Engineer: The target is an SseB N-terminal domain-containing protein from Actinomycetes, and the binder is a nanobody, numbered sequentially.

Target: MDAKTYAAVTEVCARLAGRLPDDTLSTLREHYAAGEWDLADGTLLLNLAYEHVAVTREELDLIRSFLGDPDSPELNSLLVVAEAPLPAYQFSPGGPAGAADPSRADHLLAAEARGFGGQGLRRAWRTPFDGAPDGAAWVYVVPLAGDADELKAFSGLSSRLWSTLREKWPIEVVGEGRSLPPYQAAALAAARPVPAA

Starting binder: QVQLVESGGGLVQAGGSLRLSCAASGAISNIKQVTWFRQAPGKEREFVAAVMWDGTLSTYLPSVKGRFTISRDNAKNTVYLQMSSLKPEDTAVYYCGGFVRSRGPGRGGRYYWGQGTQVTVSS

The predicted pose of the binder on its target:
Amino acid sequence: MDAKTYAAVTEVCARLAGRLPDDTLSTLREHYAAGEWDLADGTLLLNLAYEHVAVTREELDLIRSFLGDPDSPELNSLLVVAEAPLPAYQFSPGGPAGAADPSRADHLLAAEARGFGGQGLRRAWRTPFDGAPDGAAWVYVVPLAGDADELKAFSGLSSRLWSTLREKWPIEVVGEGRSLPPYQAAALAAARPVPAA
Amino acid sequence: QVQLVESGGGLVQAGGSLRLSCAASGAISNIKQVTWFRQAPGKEREFVAAVMWDGTLSTYLPSVKGRFTISRDNAKNTVYLQMSSLKPEDTAVYYCGGFVRSRGPGRGGRYYWGQGTQVTVSS
């Protein structure tokens, strides 16, 4: 896959943050990172339709640019809108009493983020509004160095969580110098540093 | 813990038909999507078709579109792949995979795979 196509995949995955369920978006990122293109394309189109996720014209054009079958009739089932709705989440630096304990994931990710091009580890609490595809959770944000591969960083950190802790947590890897989609921008703005151990 | 068991493979002449079954058991309420893959000897695994667990939507590899139909029987917790107009190029071991959702942190959604069933299409 050429660099332009990979950049389009990365951008679409970033824009879909907060618009698809966490495990669906995580799966898409992992499939694209692993080079499972036909599976990833099919999963993307099926879940956009299933979840009734509206896309903008620009987003549709980006999707068509990387699909293995750009004439796929499944594209016709997508709802196209002038502007994507804002994510149905609010982010805060702290979570409520009773929030799931992030301390094991904090420790592992803070230690490993630099190995994947991370410039530190941050965490915010996500609170859903009506219409959100998922519930409240801690969300990790990892700013990346400008030469780091966003999908590989996501996949690598997620893989380390699973292999070591059998845990999955929402993670947003955010590229240096890119304009961030609204979910990632809101998460980053609220997120607080997690100290390296 | 989801288990997936494929059946229905066999030997068939070109132009013939087969129906593969993927029977799901265990914690099936968390299944979101079932996917058929295939792998021919010496080739990489290939996506064939996927269906949402509730049966509402499906998608296909372009080369099988119009020849294969994926469907779900909710009474039997089974996903089918109806294959028709079979070609020698369809010869492969066919696997079903289930994507099982997880909500919240700490326990993951994962793919679970069956053991595979052989389909051989003779010319």

Analyst: All structures and binding effects here are a model's predictions, not measurements.

Engineer: Does Pro105Tyr, in the binder's CDR3, enhance binding?

Analyst: No, predicted binding drops sharply. Pro105 rests against target Trp169, while the mutant has no reliable docking position. Proline's rigidity may help shape this version of the loop.

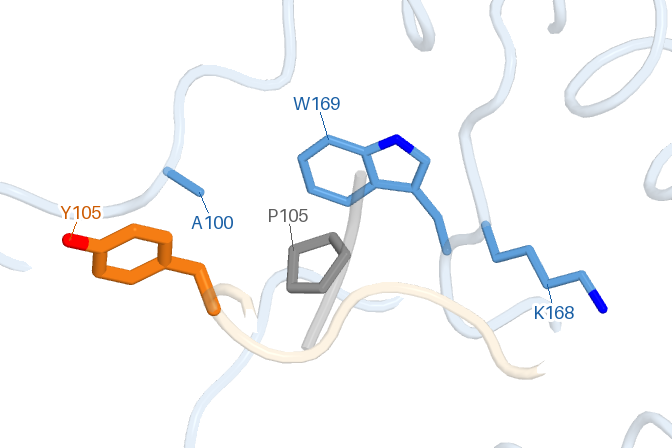
Pro105Tyr overlaid on the earlier pose near target Lys168 and Trp169, with the old side chain gray, the new one orange and target residues blue. These views use one predicted model apiece and draw its polar contacts as dashes; the text follows the consensus of the predictions, so the two can differ.

Engineer: Is the CDR1 mutant Gln33Trp a poorer binder than the starting design?

Analyst: Yes, far poorer in the model. Gln33 hydrogen-bonds to target Thr43 and Asn47 and lies against Leu46. Tryptophan yields no convincing complex, probably because its bulky ring cannot replace the amide's bonds.

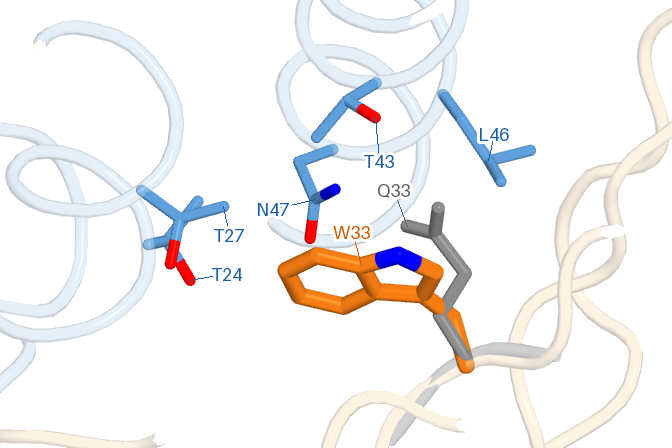
Gln33Trp overlaid on the earlier pose near target Thr43, Leu46 and Asn47.

Engineer: Is Gly104Tyr, in CDR3, harmful or helpful?

Analyst: Helpful, by prediction, and it becomes the current lead. The glycine grazes target Lys168, and the tyrosine finds no lasting partner, but its neighbors shift. Binder Pro105 now meets target Gly135, binder Arg107 meets target Trp169, and binder Gly106 trades its backbone hydrogen bond with target Lys168 for one with Asp22. Replacing a flexible glycine may favor a better loop shape.

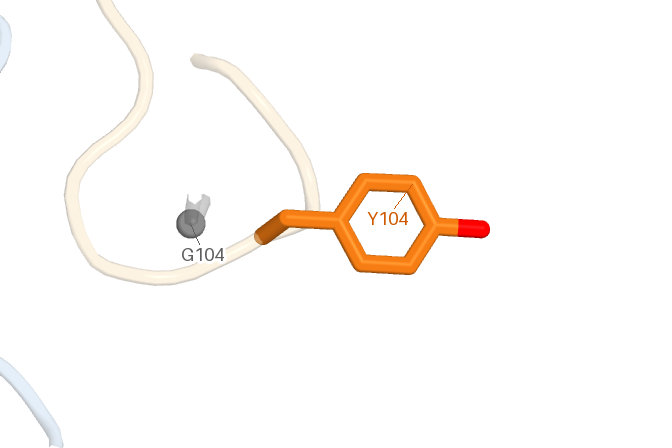
Gly104Tyr, with no target residue close enough to draw.

Engineer: Does Val51Asp, in CDR2, improve on that?

Analyst: No, it greatly reduces predicted binding. Val51 only brushes target Leu46, yet the mutant cannot be placed with confidence. A charge in this hydrophobic spot may disturb the nanobody's own packing.

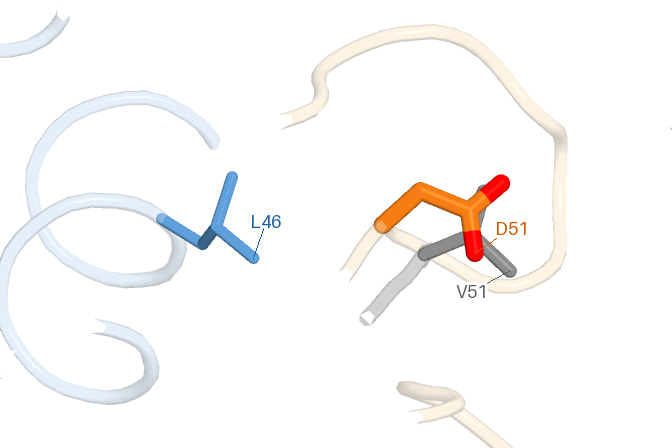
Val51Asp near target Leu46.

Engineer: Is Met52Leu, next door, a poorer binder than the current lead?

Analyst: Yes, it is expected to be much poorer. Met52 nestles against target Leu46 and Tyr50, and leucine leaves the docking uncertain. Both are hydrophobic, so methionine's longer, unbranched shape probably matters.

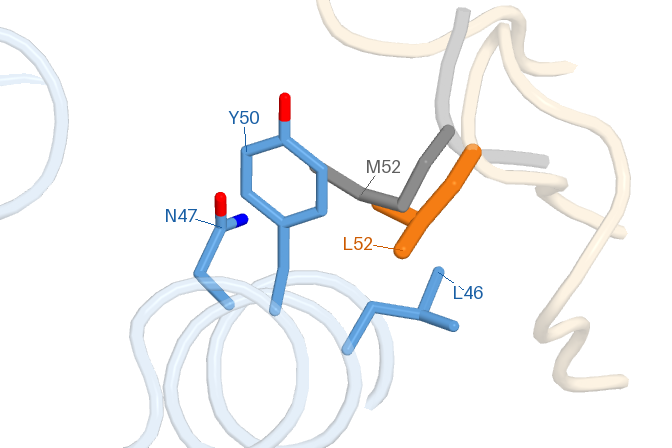
Met52Leu near target Leu46, Asn47 and Tyr50.

Engineer: Are Arg107Tyr and Gly108Arg together, in CDR3, harmful or helpful?

Analyst: Very harmful, the model suggests. Arg107 leans on target Trp169, and Gly108 skims target Asp23 and Lys168. The double mutant has no dependable pose, and neither mutation can be blamed alone.

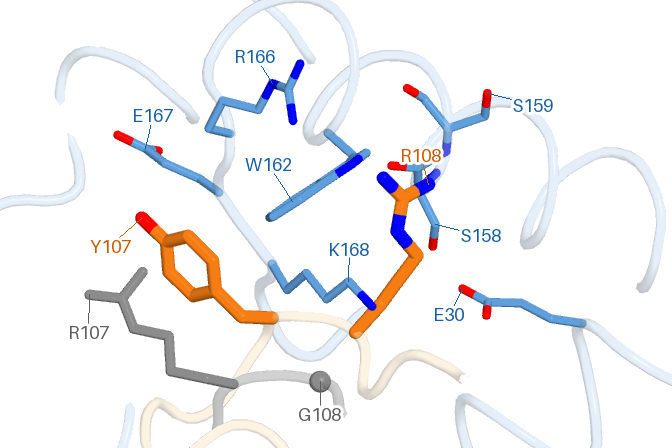
Arg107Tyr and Gly108Arg overlaid on the earlier pose near target Glu30, Trp162 and Lys168.

Engineer: Does Leu57Met, in CDR2, enhance binding?

Analyst: No, computed binding falls steeply. Leu57 touches target Ala49 and Tyr50, whereas methionine keeps only Ala49. Branched leucine seems to fit the aromatic ring better.

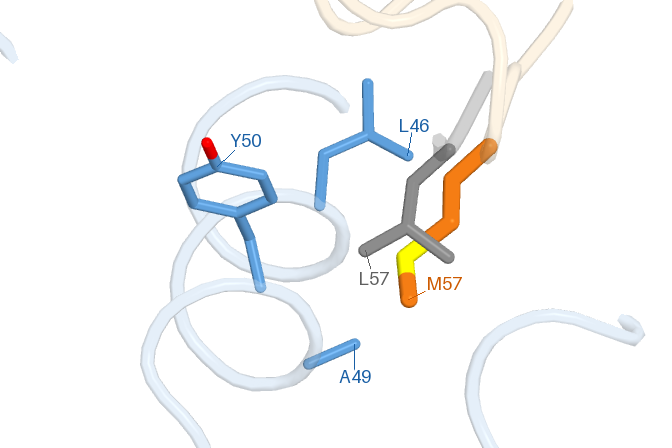
Leu57Met near target Leu46, Ala49 and Tyr50.

Engineer: Does pairing Pro105Tyr with Arg107Phe in CDR3 give a poorer binder?

Analyst: No, a better one is predicted, and it becomes the current lead. Binder residue 107 moves from target Trp169 to Asp22, Ala137 and Pro170. Residue 105 leaves target Gly135 and just brushes Ala100 and Lys168. The gain comes despite losing binder Lys65's salt bridge to target Glu74 and binder Gly106's bond to target Asp22. Credit cannot be divided, but Pro105Tyr, so costly earlier, evidently depends on the surrounding loop.

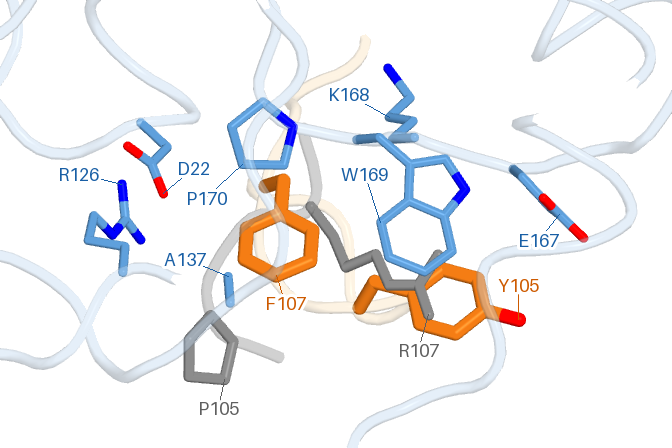
Pro105Tyr and Arg107Phe near target Asp22, Ala137, Lys168 and Pro170.

Engineer: Is Phe107Tyr harmful or helpful?

Analyst: Neither; it is modelled as roughly neutral, so phenylalanine stays. The ring exchanges target Asp22, Ala137 and Pro170 for Lys168, suggesting that no particular contact there is essential.

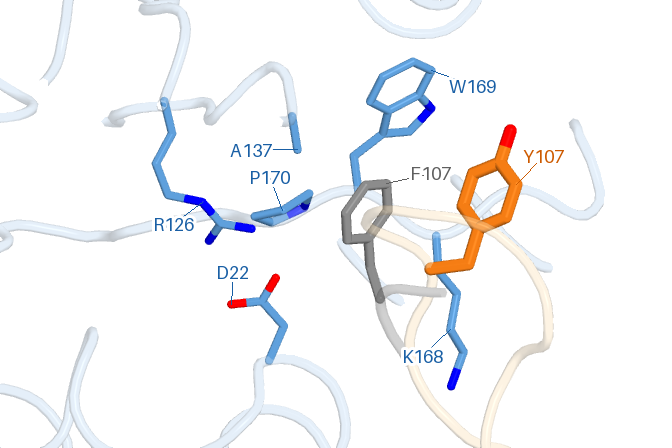
Phe107Tyr near target Asp22, Ala137, Lys168 and Pro170.

Engineer: Does Gly109Tyr, also in CDR3, enhance binding?

Analyst: No, it reduces predicted binding. Gly109's backbone hydrogen-bonds to target Lys168. Tyrosine instead lies against target Thr27 and Glu30, while binder Tyr105 gains target Trp169. The added packing apparently does not repay the lost bond.

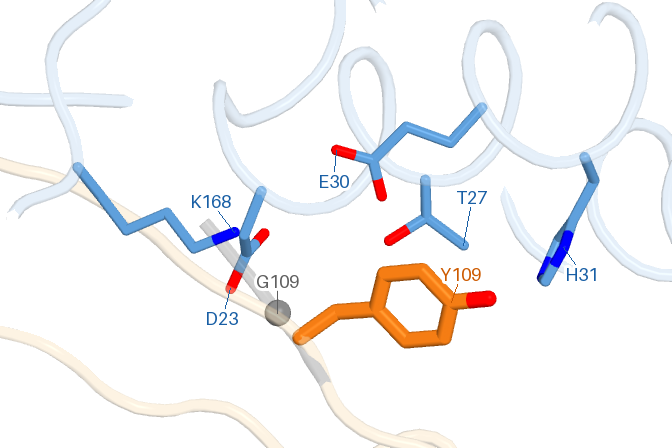
Gly109Tyr near target Thr27, Glu30 and Lys168.

Engineer: Is the CDR2 mutant Thr59Asn a poorer binder?

Analyst: Yes, far poorer by prediction. Thr59 fits against target Gly42, Leu46 and Glu74 and hydrogen-bonds to that glutamate. Asparagine gives no trustworthy pose, perhaps because it lacks threonine's compact pairing of methyl and hydroxyl.

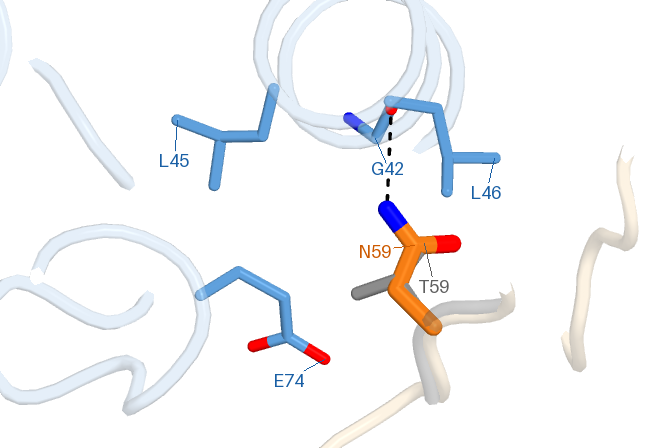
Thr59Asn near target Gly42, Leu46 and Glu74.

Engineer: Is Arg110Tyr, in CDR3, harmful or helpful?

Analyst: Helpful in the model, making it the current lead. Arginine contacts target Trp162, and tyrosine keeps that contact while adding Lys168. A neutral ring plausibly suits both the tryptophan and the lysine's hydrocarbon stem, without bringing like charges together.

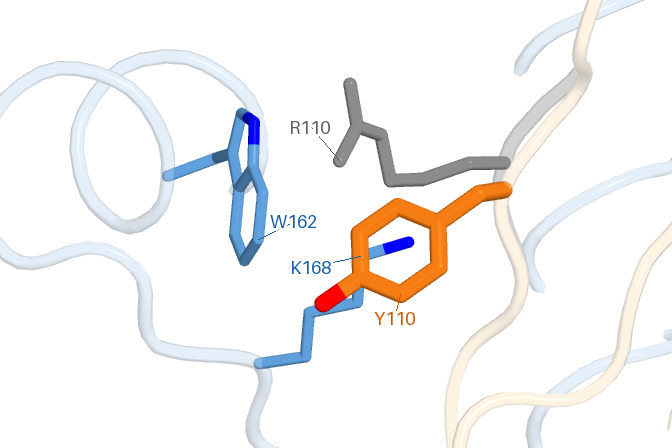
Arg110Tyr near target Trp162 and Lys168.

Engineer: Does Phe107Val enhance binding?

Analyst: No, predicted binding is essentially unaltered, and the mutation is not kept. In the current lead, Phe107 touches target Asp22, Lys168, Trp169 and Pro170, while valine merely grazes Trp162. The ring's contacts seem to add little.

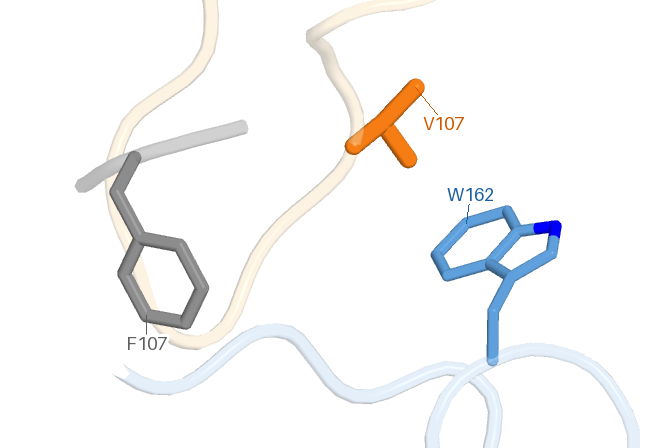
Phe107Val near target Trp162, with the old binder overlaid on the new pose.

Engineer: Is the CDR3 double mutant Phe99Gly with Gly109Ser a poorer binder?

Analyst: Yes, it is expected to be much poorer. Phe99 covers target Asp23, Thr24 and Thr27, and glycine holds none of them. Ser109 retains only a faint contact with target Lys168 in place of the backbone bond. Binder Lys32 also loses its hydrogen bond to target Asn47. Either mutation, or both, could be responsible.

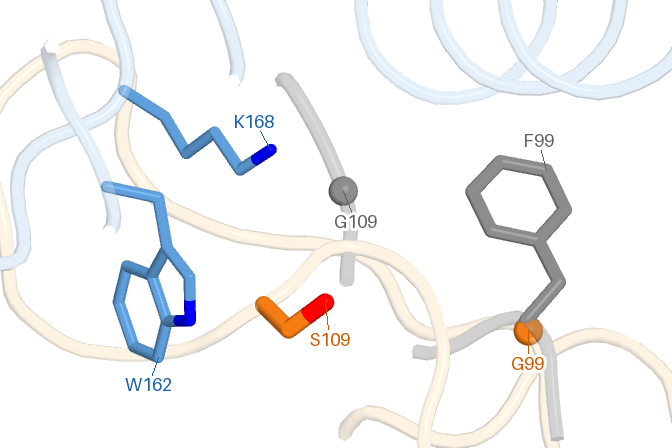
Phe99Gly and Gly109Ser, with the old binder overlaid on the new pose and target Trp162 and Lys168 drawn.

Engineer: Is Asp54Tyr, in CDR2, harmful or helpful?

Analyst: Strongly harmful, by prediction. Both side chains only skim target Tyr50, though the distant binder Tyr110 loses target Lys168. These contacts do not explain so large a drop.

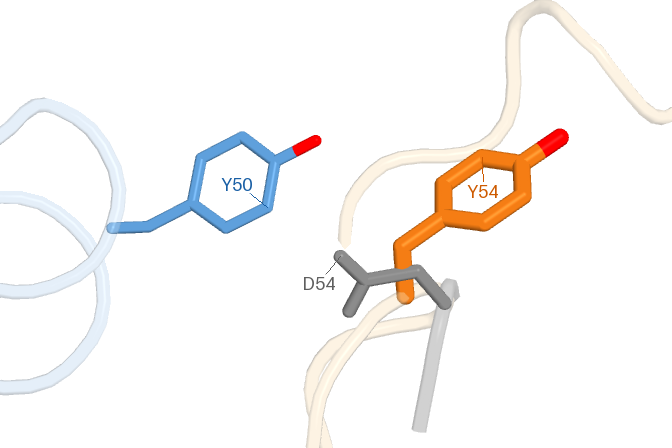
Asp54Tyr near target Tyr50.

Engineer: Does Phe107Asp enhance binding?

Analyst: No, computed binding is about the same, so the current lead stands. Aspartate gives up the ring's contacts with target Asp22, Lys168, Trp169 and Pro170 and forms no stable replacements. Binder Tyr105 picks up target Pro170, which may compensate.

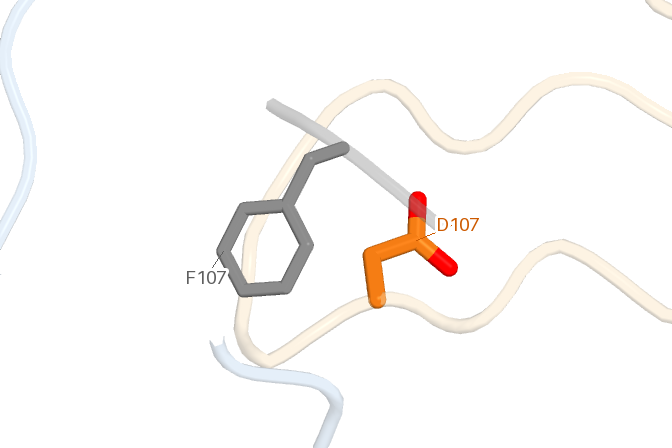
Phe107Asp, with the old binder overlaid on the new pose and no target residue close enough to draw.

Engineer: Which design is best overall?

Analyst: The one carrying Gly104Tyr, Pro105Tyr, Arg107Phe and Arg110Tyr. It is predicted to bind far better than the starting design, with a confidently modelled interface.

Final binder: QVQLVESGGGLVQAGGSLRLSCAASGAISNIKQVTWFRQAPGKEREFVAAVMWDGTLSTYLPSVKGRFTISRDNAKNTVYLQMSSLKPEDTAVYYCGGFVRSRYYGFGGYYYWGQGTQVTVSS

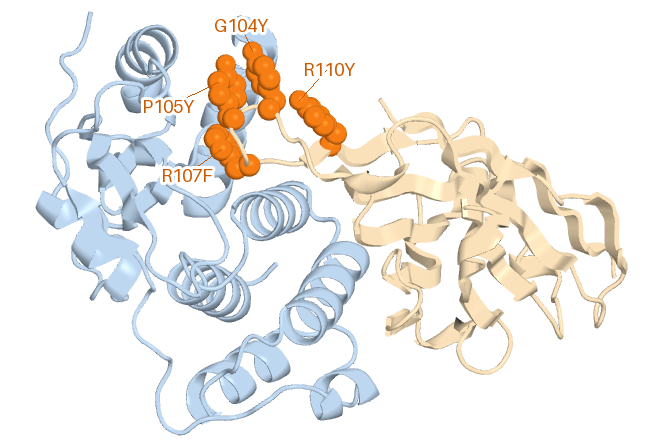
The final complex, with the target pale blue, the binder pale orange and the mutated side chains as orange spheres.

Engineer: What does this target want from a binder?

Analyst: The predictions favor a close fit to the target's helical surface from Asp38 to Glu51. Binder Lys32 and Gln33 supply hydrogen bonds, with Lys32 also pairing with target Glu51. Binder Met52 and Leu57 provide precisely shaped hydrophobic packing around target Tyr50, and binder Thr59 offers a compact hydroxyl side chain to target Glu74. Framework Phe37 and Phe47 cover target Leu39, though no mutant tests them.

In CDR3, the favored design has Phe99 over target Thr27, Arg101 paired with target Asp23, Gly109's backbone bonded to target Lys168, and an aromatic ring at 110 against target Trp162 and Lys168. Tyrosine at 104 seems to help through loop shape, tyrosine at 105 depends on context, and 107 accepts aromatic, small or acidic residues.

The predictions argue against bulk at binder positions 33, 54 and 109, an acidic residue at 51, and even conservative-looking swaps at 52, 57 and 59.